The target is a PilZ domain-containing protein from Novosphingobium, possibly just one domain of it: MLVKRAAGHEGNSWGAAPRGPVITATYRRGVLRAKVSVSELTCRSARIDSMDAVKPGMLVWITLPGLEARPATVDWTSGFTAGLSFEAPLHPAILDAILDGRIGSVH

The starting binder is a nanobody, numbered sequentially along its chain: DVQLVESGGGLVQAGGSLGLSCAASGTIFRINVMGWYRQAPGKQREMVATSTSRGVTNYADSAKGRFTISRDNAKNTVYLQMNSLKPEDTAVYYCNYQAPLEGGDVADYWGQGTQVTVSS

Predicted complex (target, then binder):
Amino acid sequence: MLVKRAAGHEGNSWGAAPRGPVITATYRRGVLRAKVSVSELTCRSARIDSMDAVKPGMLVWITLPGLEARPATVDWTSGFTAGLSFEAPLHPAILDAILDGRIGSVH
Amino acid sequence: DVQLVESGGGLVQAGGSLGLSCAASGTIFRINVMGWYRQAPGKQREMVATSTSRGVTNYADSAKGRFTISRDNAKNTVYLQMNSLKPEDTAVYYCNYQAPLEGGDVADYWGQGTQVTVSS
Repeated sequence: MLVKRAAGHEGNSWGAAPRGPVITATYRRGVLRAKVSVSELTCRSARIDSMDAVKPGMLVWITLPGLEARPATVDWTSGFTAGLSFEAPLHPAILDAILDGRIGSVH
Repeated sequence: DVQLVESGGGLVQAGGSLGLSCAASGTIFRINVMGWYRQAPGKQREMVATSTSRGVTNYADSAKGRFTISRDNAKNTVYLQMNSLKPEDTAVYYCNYQAPLEGGDVADYWGQGTQVTVSS
């Protein structure tokens, strides 16, 4: 059972903090490799927070838990936060497994 | 493995144009990113332009408006049209091929490089 974060729910405003689960992913741009926080993950898009300064239009690779690396394009930026569009969408069942923490489970 | 063969480099006057090409052979990945990087003497290798297998392109600020990347997926070949060349574009230009590996890493394959020299 996911513990309800009353302070997080009450303290969240539109656009201020990421909503929903936060996932650690492997990130690559050119020769730079890093771990990033992924949030607001959909079949076609994600929000990332990283120390890498990117611009709209840049290509990155993102490796979500249990998946191969996939290319994505930076759609927008705000400071060290960026929105990505995936070149190829995630299957809905895979998205659900990631968000539920089931990727890498033996069951 | 992927093998890359570049061609099209050479000497050109400032303001001139060159076209580069790079053909990939060997193990070809459906999902890949091909592109061009360059390295001038004493400098780090830097991205110039990339194109995904679906045709999404990305350019360095120094290349925007002057260089155009395109690709022919049937030939596994990427092209770089370079216009309005400047002496600061002088460098060895390397073709790059990126593809996903098992385990979540990204493989890089590099060509031997082709020299572009822009005289003033």

All structures and binding effects here are model predictions, and experiments might show something different.

## V33→I

What the V33→I variant did to predicted binding, relative to the starting design as reference, was essentially nothing. In the binder's CDR1, valine had packed against target L59 and W61. The longer isoleucine kept only W61, while binder N58 picked up L59. That looked like an even trade, and valine stayed.

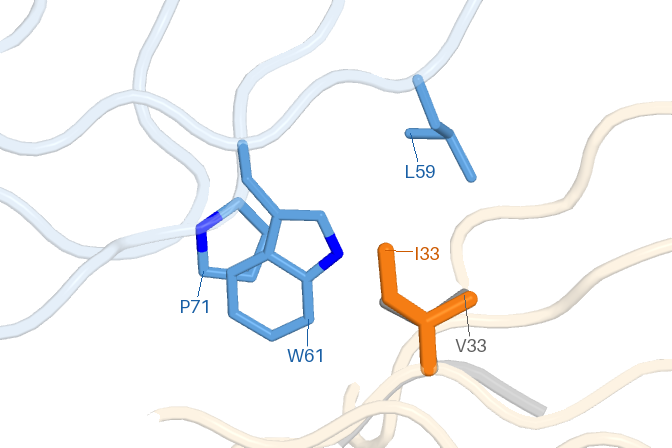
V33→I near target L59, W61 and P71, with the old side chain gray, the new one orange and target residues blue. In every panel, a dashed line is a polar contact in that particular model; only those that persist from model to model count as bonds in the text.

## D105→N

With D105→N, the binder was predicted to bind less strongly. This CDR3 aspartate had formed a salt bridge with target R33, and the variant could not be placed with confidence. Asparagine has nearly the same shape but is neutral, so the missing charge was the likely cause.

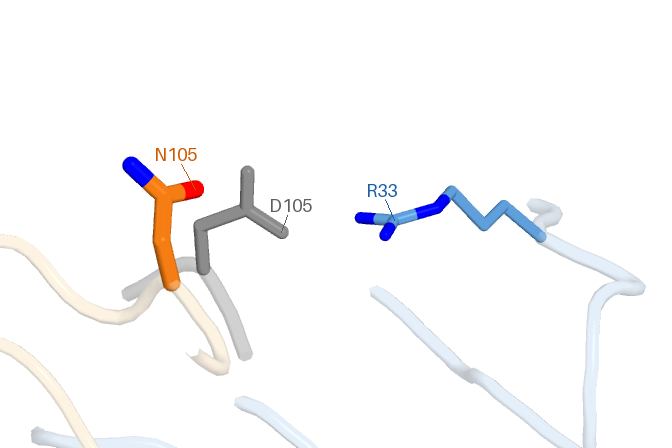
D105→N beside target R33.

## R54→Y

The computed effect of R54→Y on target engagement was a reduction. From CDR2, the arginine had held target E87 through a salt bridge, packing and a backbone hydrogen bond. No reliable pose emerged with tyrosine, which can donate a hydrogen bond but has no positive charge to offer a glutamate.

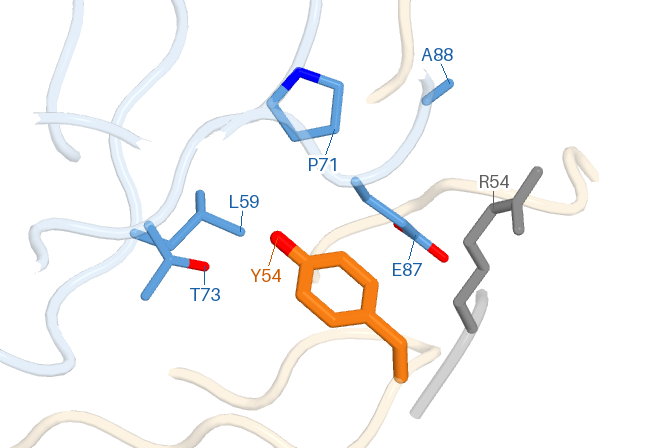
R54→Y with target L59, P71, T73, E87 and A88.

## D108→F

I'd call D108→F a heavy loser for predicted binding. The CDR3 aspartate had paired with R28, on a target strand, and with phenylalanine the binding mode became uncertain. Putting a bulky hydrophobic ring in place of a carboxylate probably left that arginine poorly complemented.

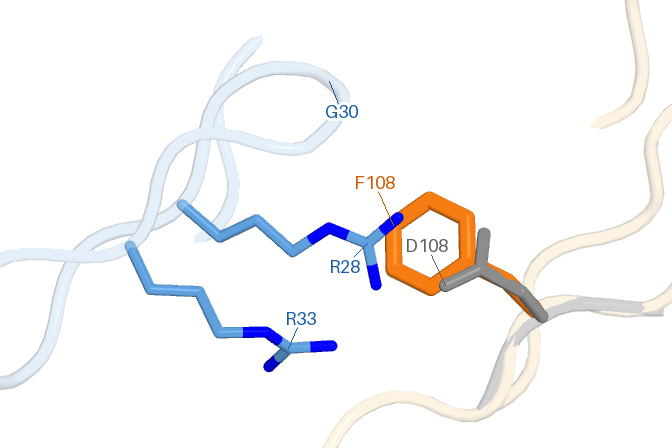
D108→F laid onto the reference pose, near target R28, G30 and R33.

## S53→Y and A99→I

For S53→Y with A99→I, the computed verdict was destabilizing. Binder S53 in CDR2 had only grazed target E87, and A99 in CDR3 had only grazed target W61. Enlarging both gave no trustworthy pose. A light contact need not mean there is room to grow, though either mutation could have been responsible.

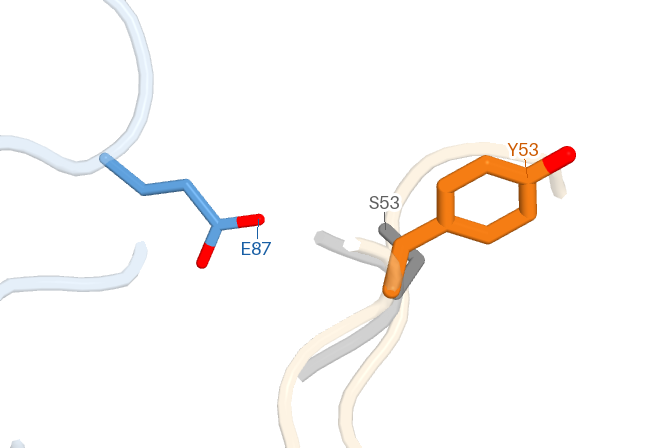
S53→Y laid onto the reference pose, beside target E87.

## P100→I

What P100→I did to modelled binding was weaken it sharply. The compact proline ring in CDR3 had rested against target W61, and the isoleucine variant found no convincing placement. Isoleucine is hydrophobic too, so I suspect its branched bulk did not fit beside the tryptophan.

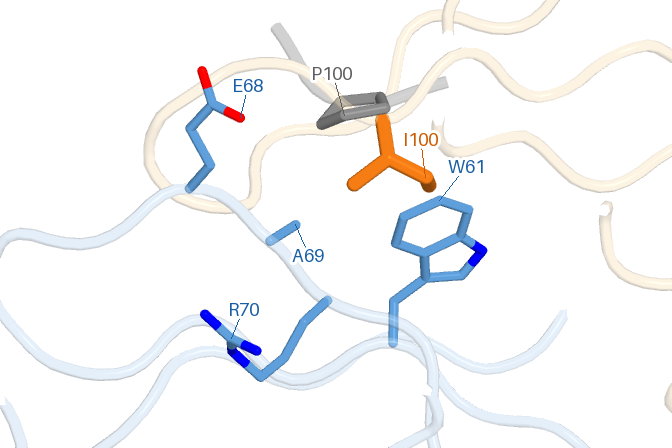
P100→I laid onto the reference pose, with target W61, E68, A69 and R70.

## P100→F

The P100→F variant greatly reduced predicted binding relative to the reference. Phenylalanine might in principle stack on target W61, but proline's packing there gave way to an uncertain pose. As with isoleucine, a shortage of space seemed the simplest explanation.

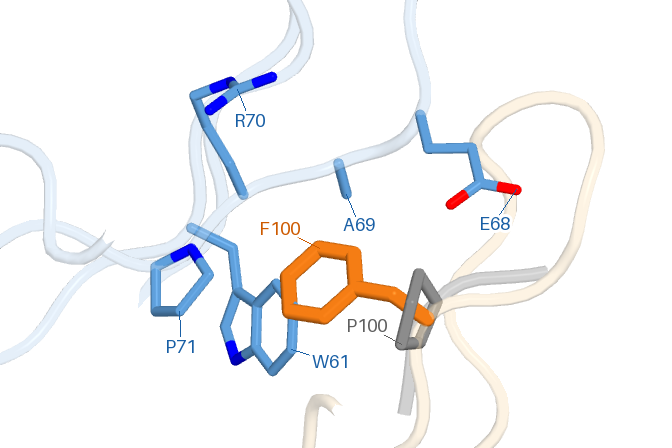
P100→F laid onto the reference pose, among target W61, E68, A69, R70 and P71.

## Q98→V

Carrying Q98→V, the binder was expected to bind less strongly. This CDR3 glutamine had both packed on target W61 and hydrogen-bonded to it, whereas the valine variant had no dependable pose. Valine is shorter and lacks a polar tip, so it probably could not reproduce that double role.

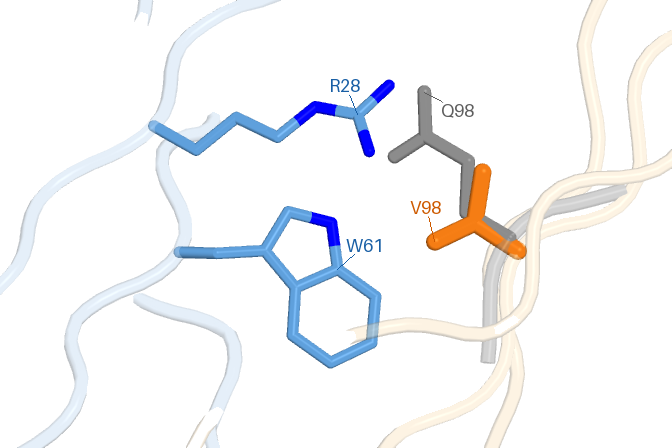
Q98→V laid onto the reference pose, near target R28 and W61.

## D108→N

Under D108→N, modelled engagement of the target fell. The amide preserved aspartate's size but could not form its salt bridge to target R28, and the pose was no longer well defined. The loss was smaller than with phenylalanine, but it suggested that polarity alone could not replace the charge.

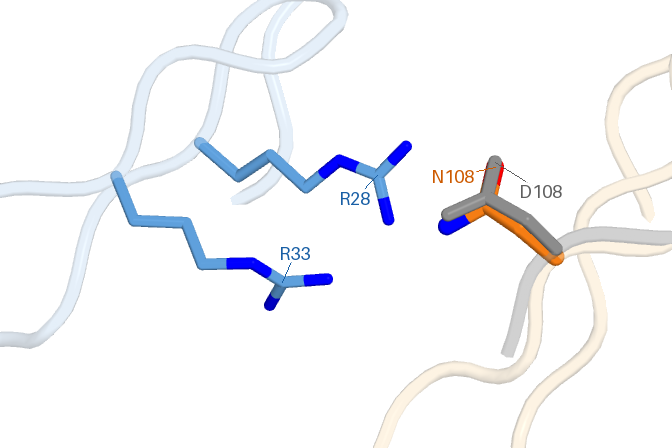
D108→N laid onto the reference pose, with target R28 and R33.

## P100→D

I'd count P100→D as a major loser for predicted binding. Proline's nonpolar contact with target W61 was exchanged for a carboxylate, and no credible pose remained. A charge is costly to bury against an aromatic ring, and nearby target E68 may have repelled it too.

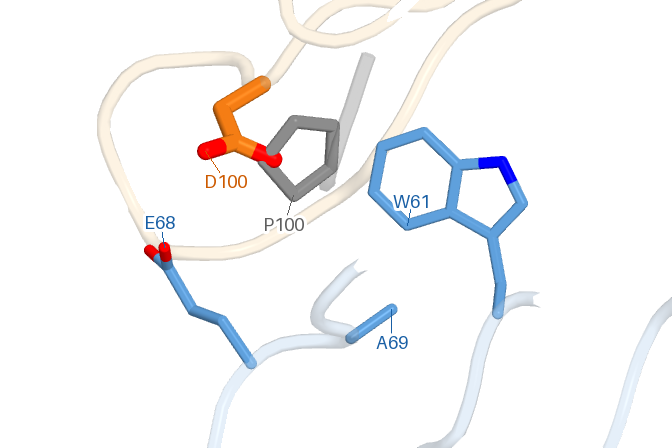
P100→D laid onto the reference pose, near target W61, E68 and A69.

## V56→Y and P100→G

The verdict on V56→Y with P100→G was neutral for predicted binding. In CDR2, valine had barely reached target T73, while tyrosine packed on target E87. Glycine gave up proline's packing and only brushed target W61, E68 and A69. Binder V33 gained target P71, but binder T52 lost its hydrogen bond to E87 and R54 its packing there.

Neither mutation was kept. Proline was evidently not indispensable at position 100, although the tyrosine may have masked a cost of glycine.

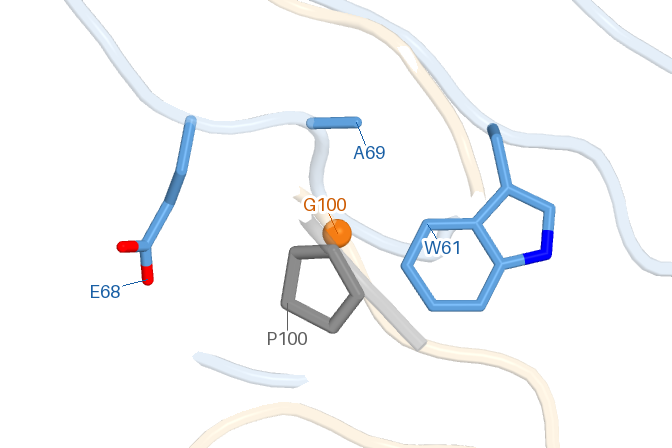
P100→G with target W61, E68 and A69.

## D108→S

What D108→S did to computed binding was weaken it. Serine is short and uncharged, unable to make aspartate's salt bridge with target R28, and the variant's placement was unreliable. With small, similar-sized and large neutral residues all falling short, charge looked like the common factor.

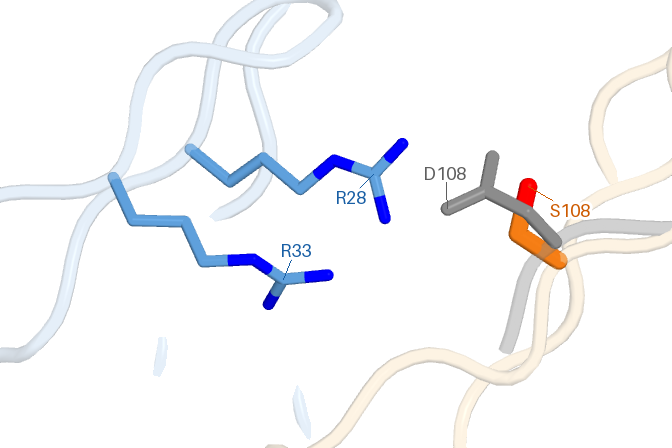
D108→S laid onto the reference pose, near target R28 and R33.

## R54→T

Relative to the reference, the R54→T variant cut predicted binding severely. Arginine's hold on target E87 was replaced by no clear binding mode. Threonine lacks both the charge and the reach, and its branching near the backbone may also have disturbed the loop, which could explain why it fared worse than tyrosine.

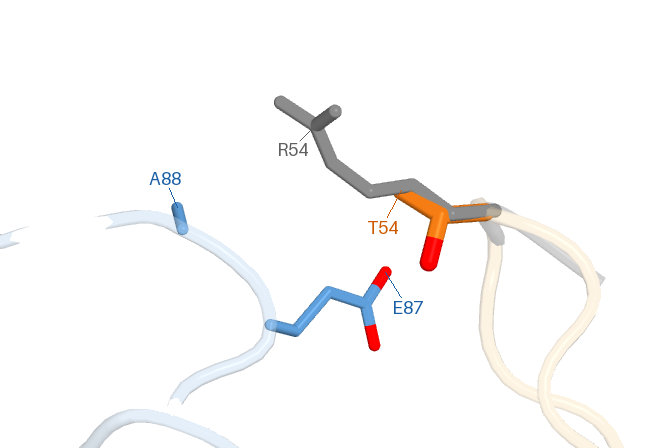
R54→T laid onto the reference pose, beside target E87 and A88.

## R54→I and D108→L

Given both R54→I and D108→L, the binder was predicted to bind far less strongly. Hydrophobic side chains replaced the charged partners of target E87 and R28, and the complex could not be modelled confidently. The result matched the earlier losses at both positions, but the blame could not be apportioned.

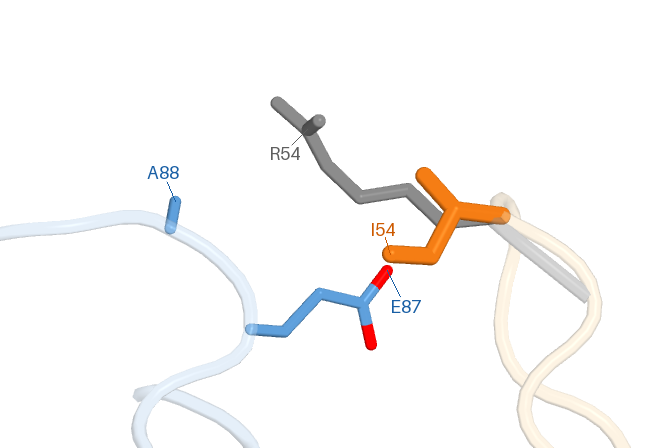
R54→I laid onto the reference pose, with target E87 and A88.

## S53→G

The effect of S53→G on predicted target engagement was an improvement. Serine had hardly touched target E87, whereas glycine hydrogen-bonded to it through the backbone. Binder V33 also gained packing on target P71, and binder P100 on target A69. Removing the side chain probably let CDR2 turn its backbone toward the glutamate and seat more closely. This variant became the reference.

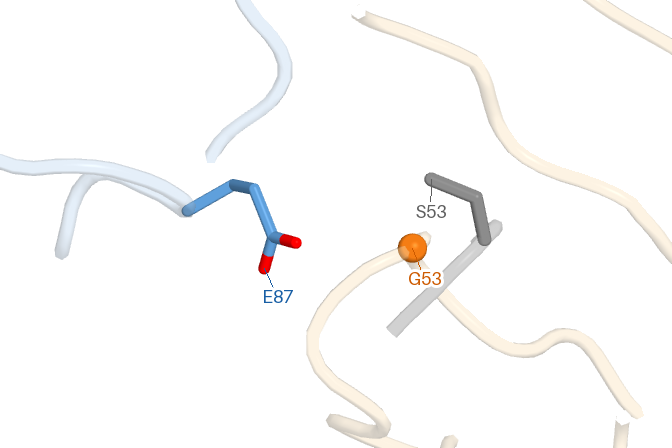
S53→G beside target E87.

## T52→S

I'd call T52→S neutral for modelled binding. In CDR2, serine kept threonine's hydrogen bond to target E87 but, without the methyl group, lost the packing. Binder V56 gained contact with target L59 and T73, and framework D61 made a salt bridge to target K55, while binder V33 slipped off target P71. The hydroxyl seemed to be the more important feature, and the reference kept threonine.

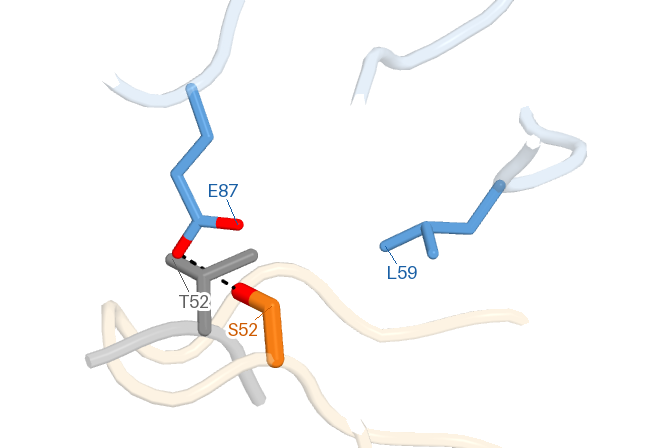
T52→S near target L59 and E87.

## P100→A

For P100→A, the predicted verdict was stabilizing. Proline in the reference had packed on target W61, E68 and A69, and alanine retained W61 and A69. Binder V106 also lost its backbone hydrogen bond to target R28, so the contacts alone did not explain the gain. My inference from the whole series was that this position suited a small, uncharged residue. Alanine joined G53 in the new reference.

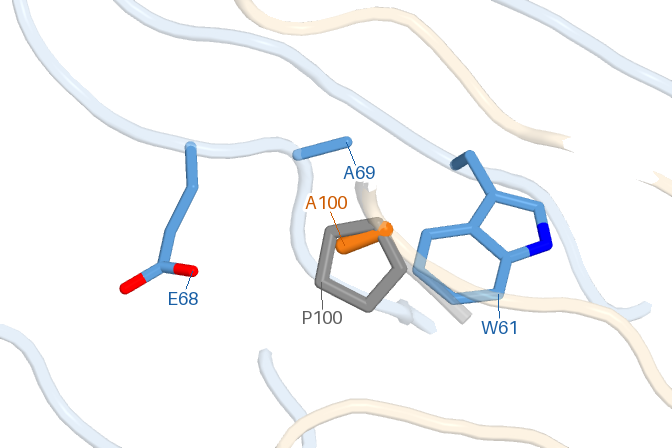
P100→A with target W61, E68 and A69.

## V33→I and T52→S

What V33→I and T52→S together did to predicted binding was weaken it. Isoleucine kept target L59 and W61 but lost valine's contact with P71. Serine retained the hydrogen bond to target E87, while its packing moved from E87 to L59. Each mutation had been neutral alone on an earlier reference, so either small losses added up or the changed background mattered. Neither was adopted.

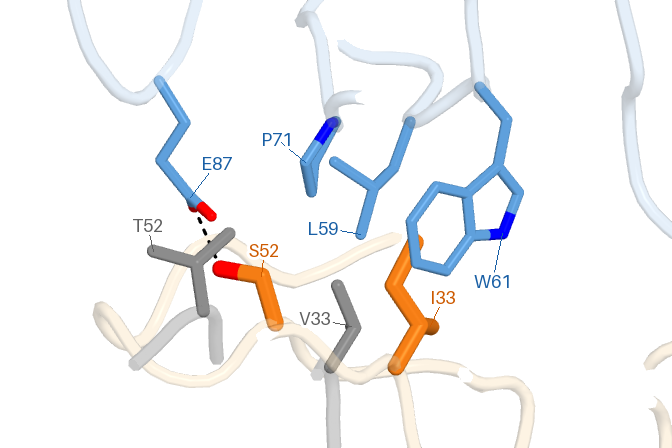
V33→I and T52→S with target L59, W61, P71 and E87.

## T50→Y and D108→E

The variant with T50→Y and D108→E improved predicted binding over the reference. In CDR2, threonine had made no steady contact. Tyrosine reached the target's strands, packing on M58 and L59 and hydrogen-bonding to T73 and the backbone of G57, which used both its ring and its hydroxyl. Glutamate gave up aspartate's salt bridge to target R28 and merely skimmed target G30 and V31.

The pose shifted, with binder D105 taking up the R28 salt bridge, V106 regaining its backbone hydrogen bond to R28, and N58 hydrogen-bonding to T73. The tyrosine's contacts were suggestive, but neither mutation was tested alone, so the credit belonged to the pair. Both were kept.

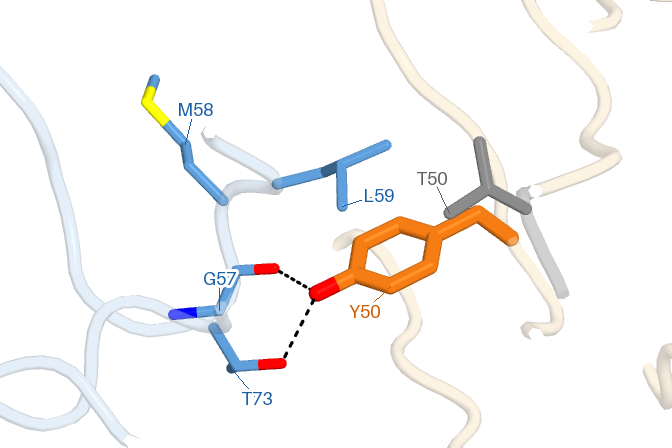
T50→Y among target G57, M58, L59 and T73.

## The final design

The best design carried T50→Y, S53→G, P100→A and D108→E. It had a confidently modelled interface and was predicted to bind far better than the start.

Its sequence was: DVQLVESGGGLVQAGGSLGLSCAASGTIFRINVMGWYRQAPGKQREMVAYSTGRGVTNYADSAKGRFTISRDNAKNTVYLQMNSLKPEDTAVYYCNYQAALEGGDVAEYWGQGTQVTVSS

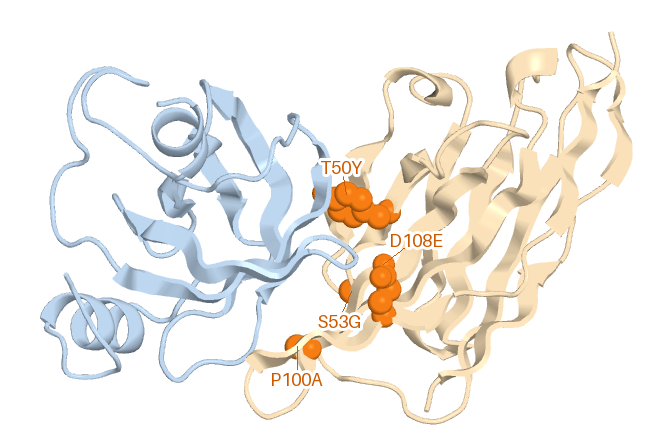
The whole final complex, with the target pale blue, the binder pale orange and side chains that differ from the start as orange spheres.

## What this target wants

The predictions favored compact hydrophobic packing on target L59, W61 and P71, supplied by binder I31 and V33, with Q98 adding packing and a hydrogen bond at W61. At neighboring binder position 100 they favored alanine, which finally rested on target A69, and strongly disfavored bulk or negative charge. Tyrosine at binder position 50, in company with E108, extended the interface over target G57, M58, L59 and T73.

Around target E87, the models preferred a hydroxyl at binder position 52, glycine at 53 and arginine at 54. That arginine ended with packing and a backbone hydrogen bond rather than its original salt bridge, so its value may go beyond charge.

Facing target R28 and R33, they favored an acidic CDR3. Binder D105 ultimately bridged both arginines, supported by backbone hydrogen bonds from binder V106 to R28 and G104 to target T63. Position 108 did well only with aspartate or glutamate, even though the glutamate made no salt bridge.

The predictions argued against neutralizing those acids, replacing binder R54, crowding target W61, or assuming that individually harmless mutations would stay harmless together.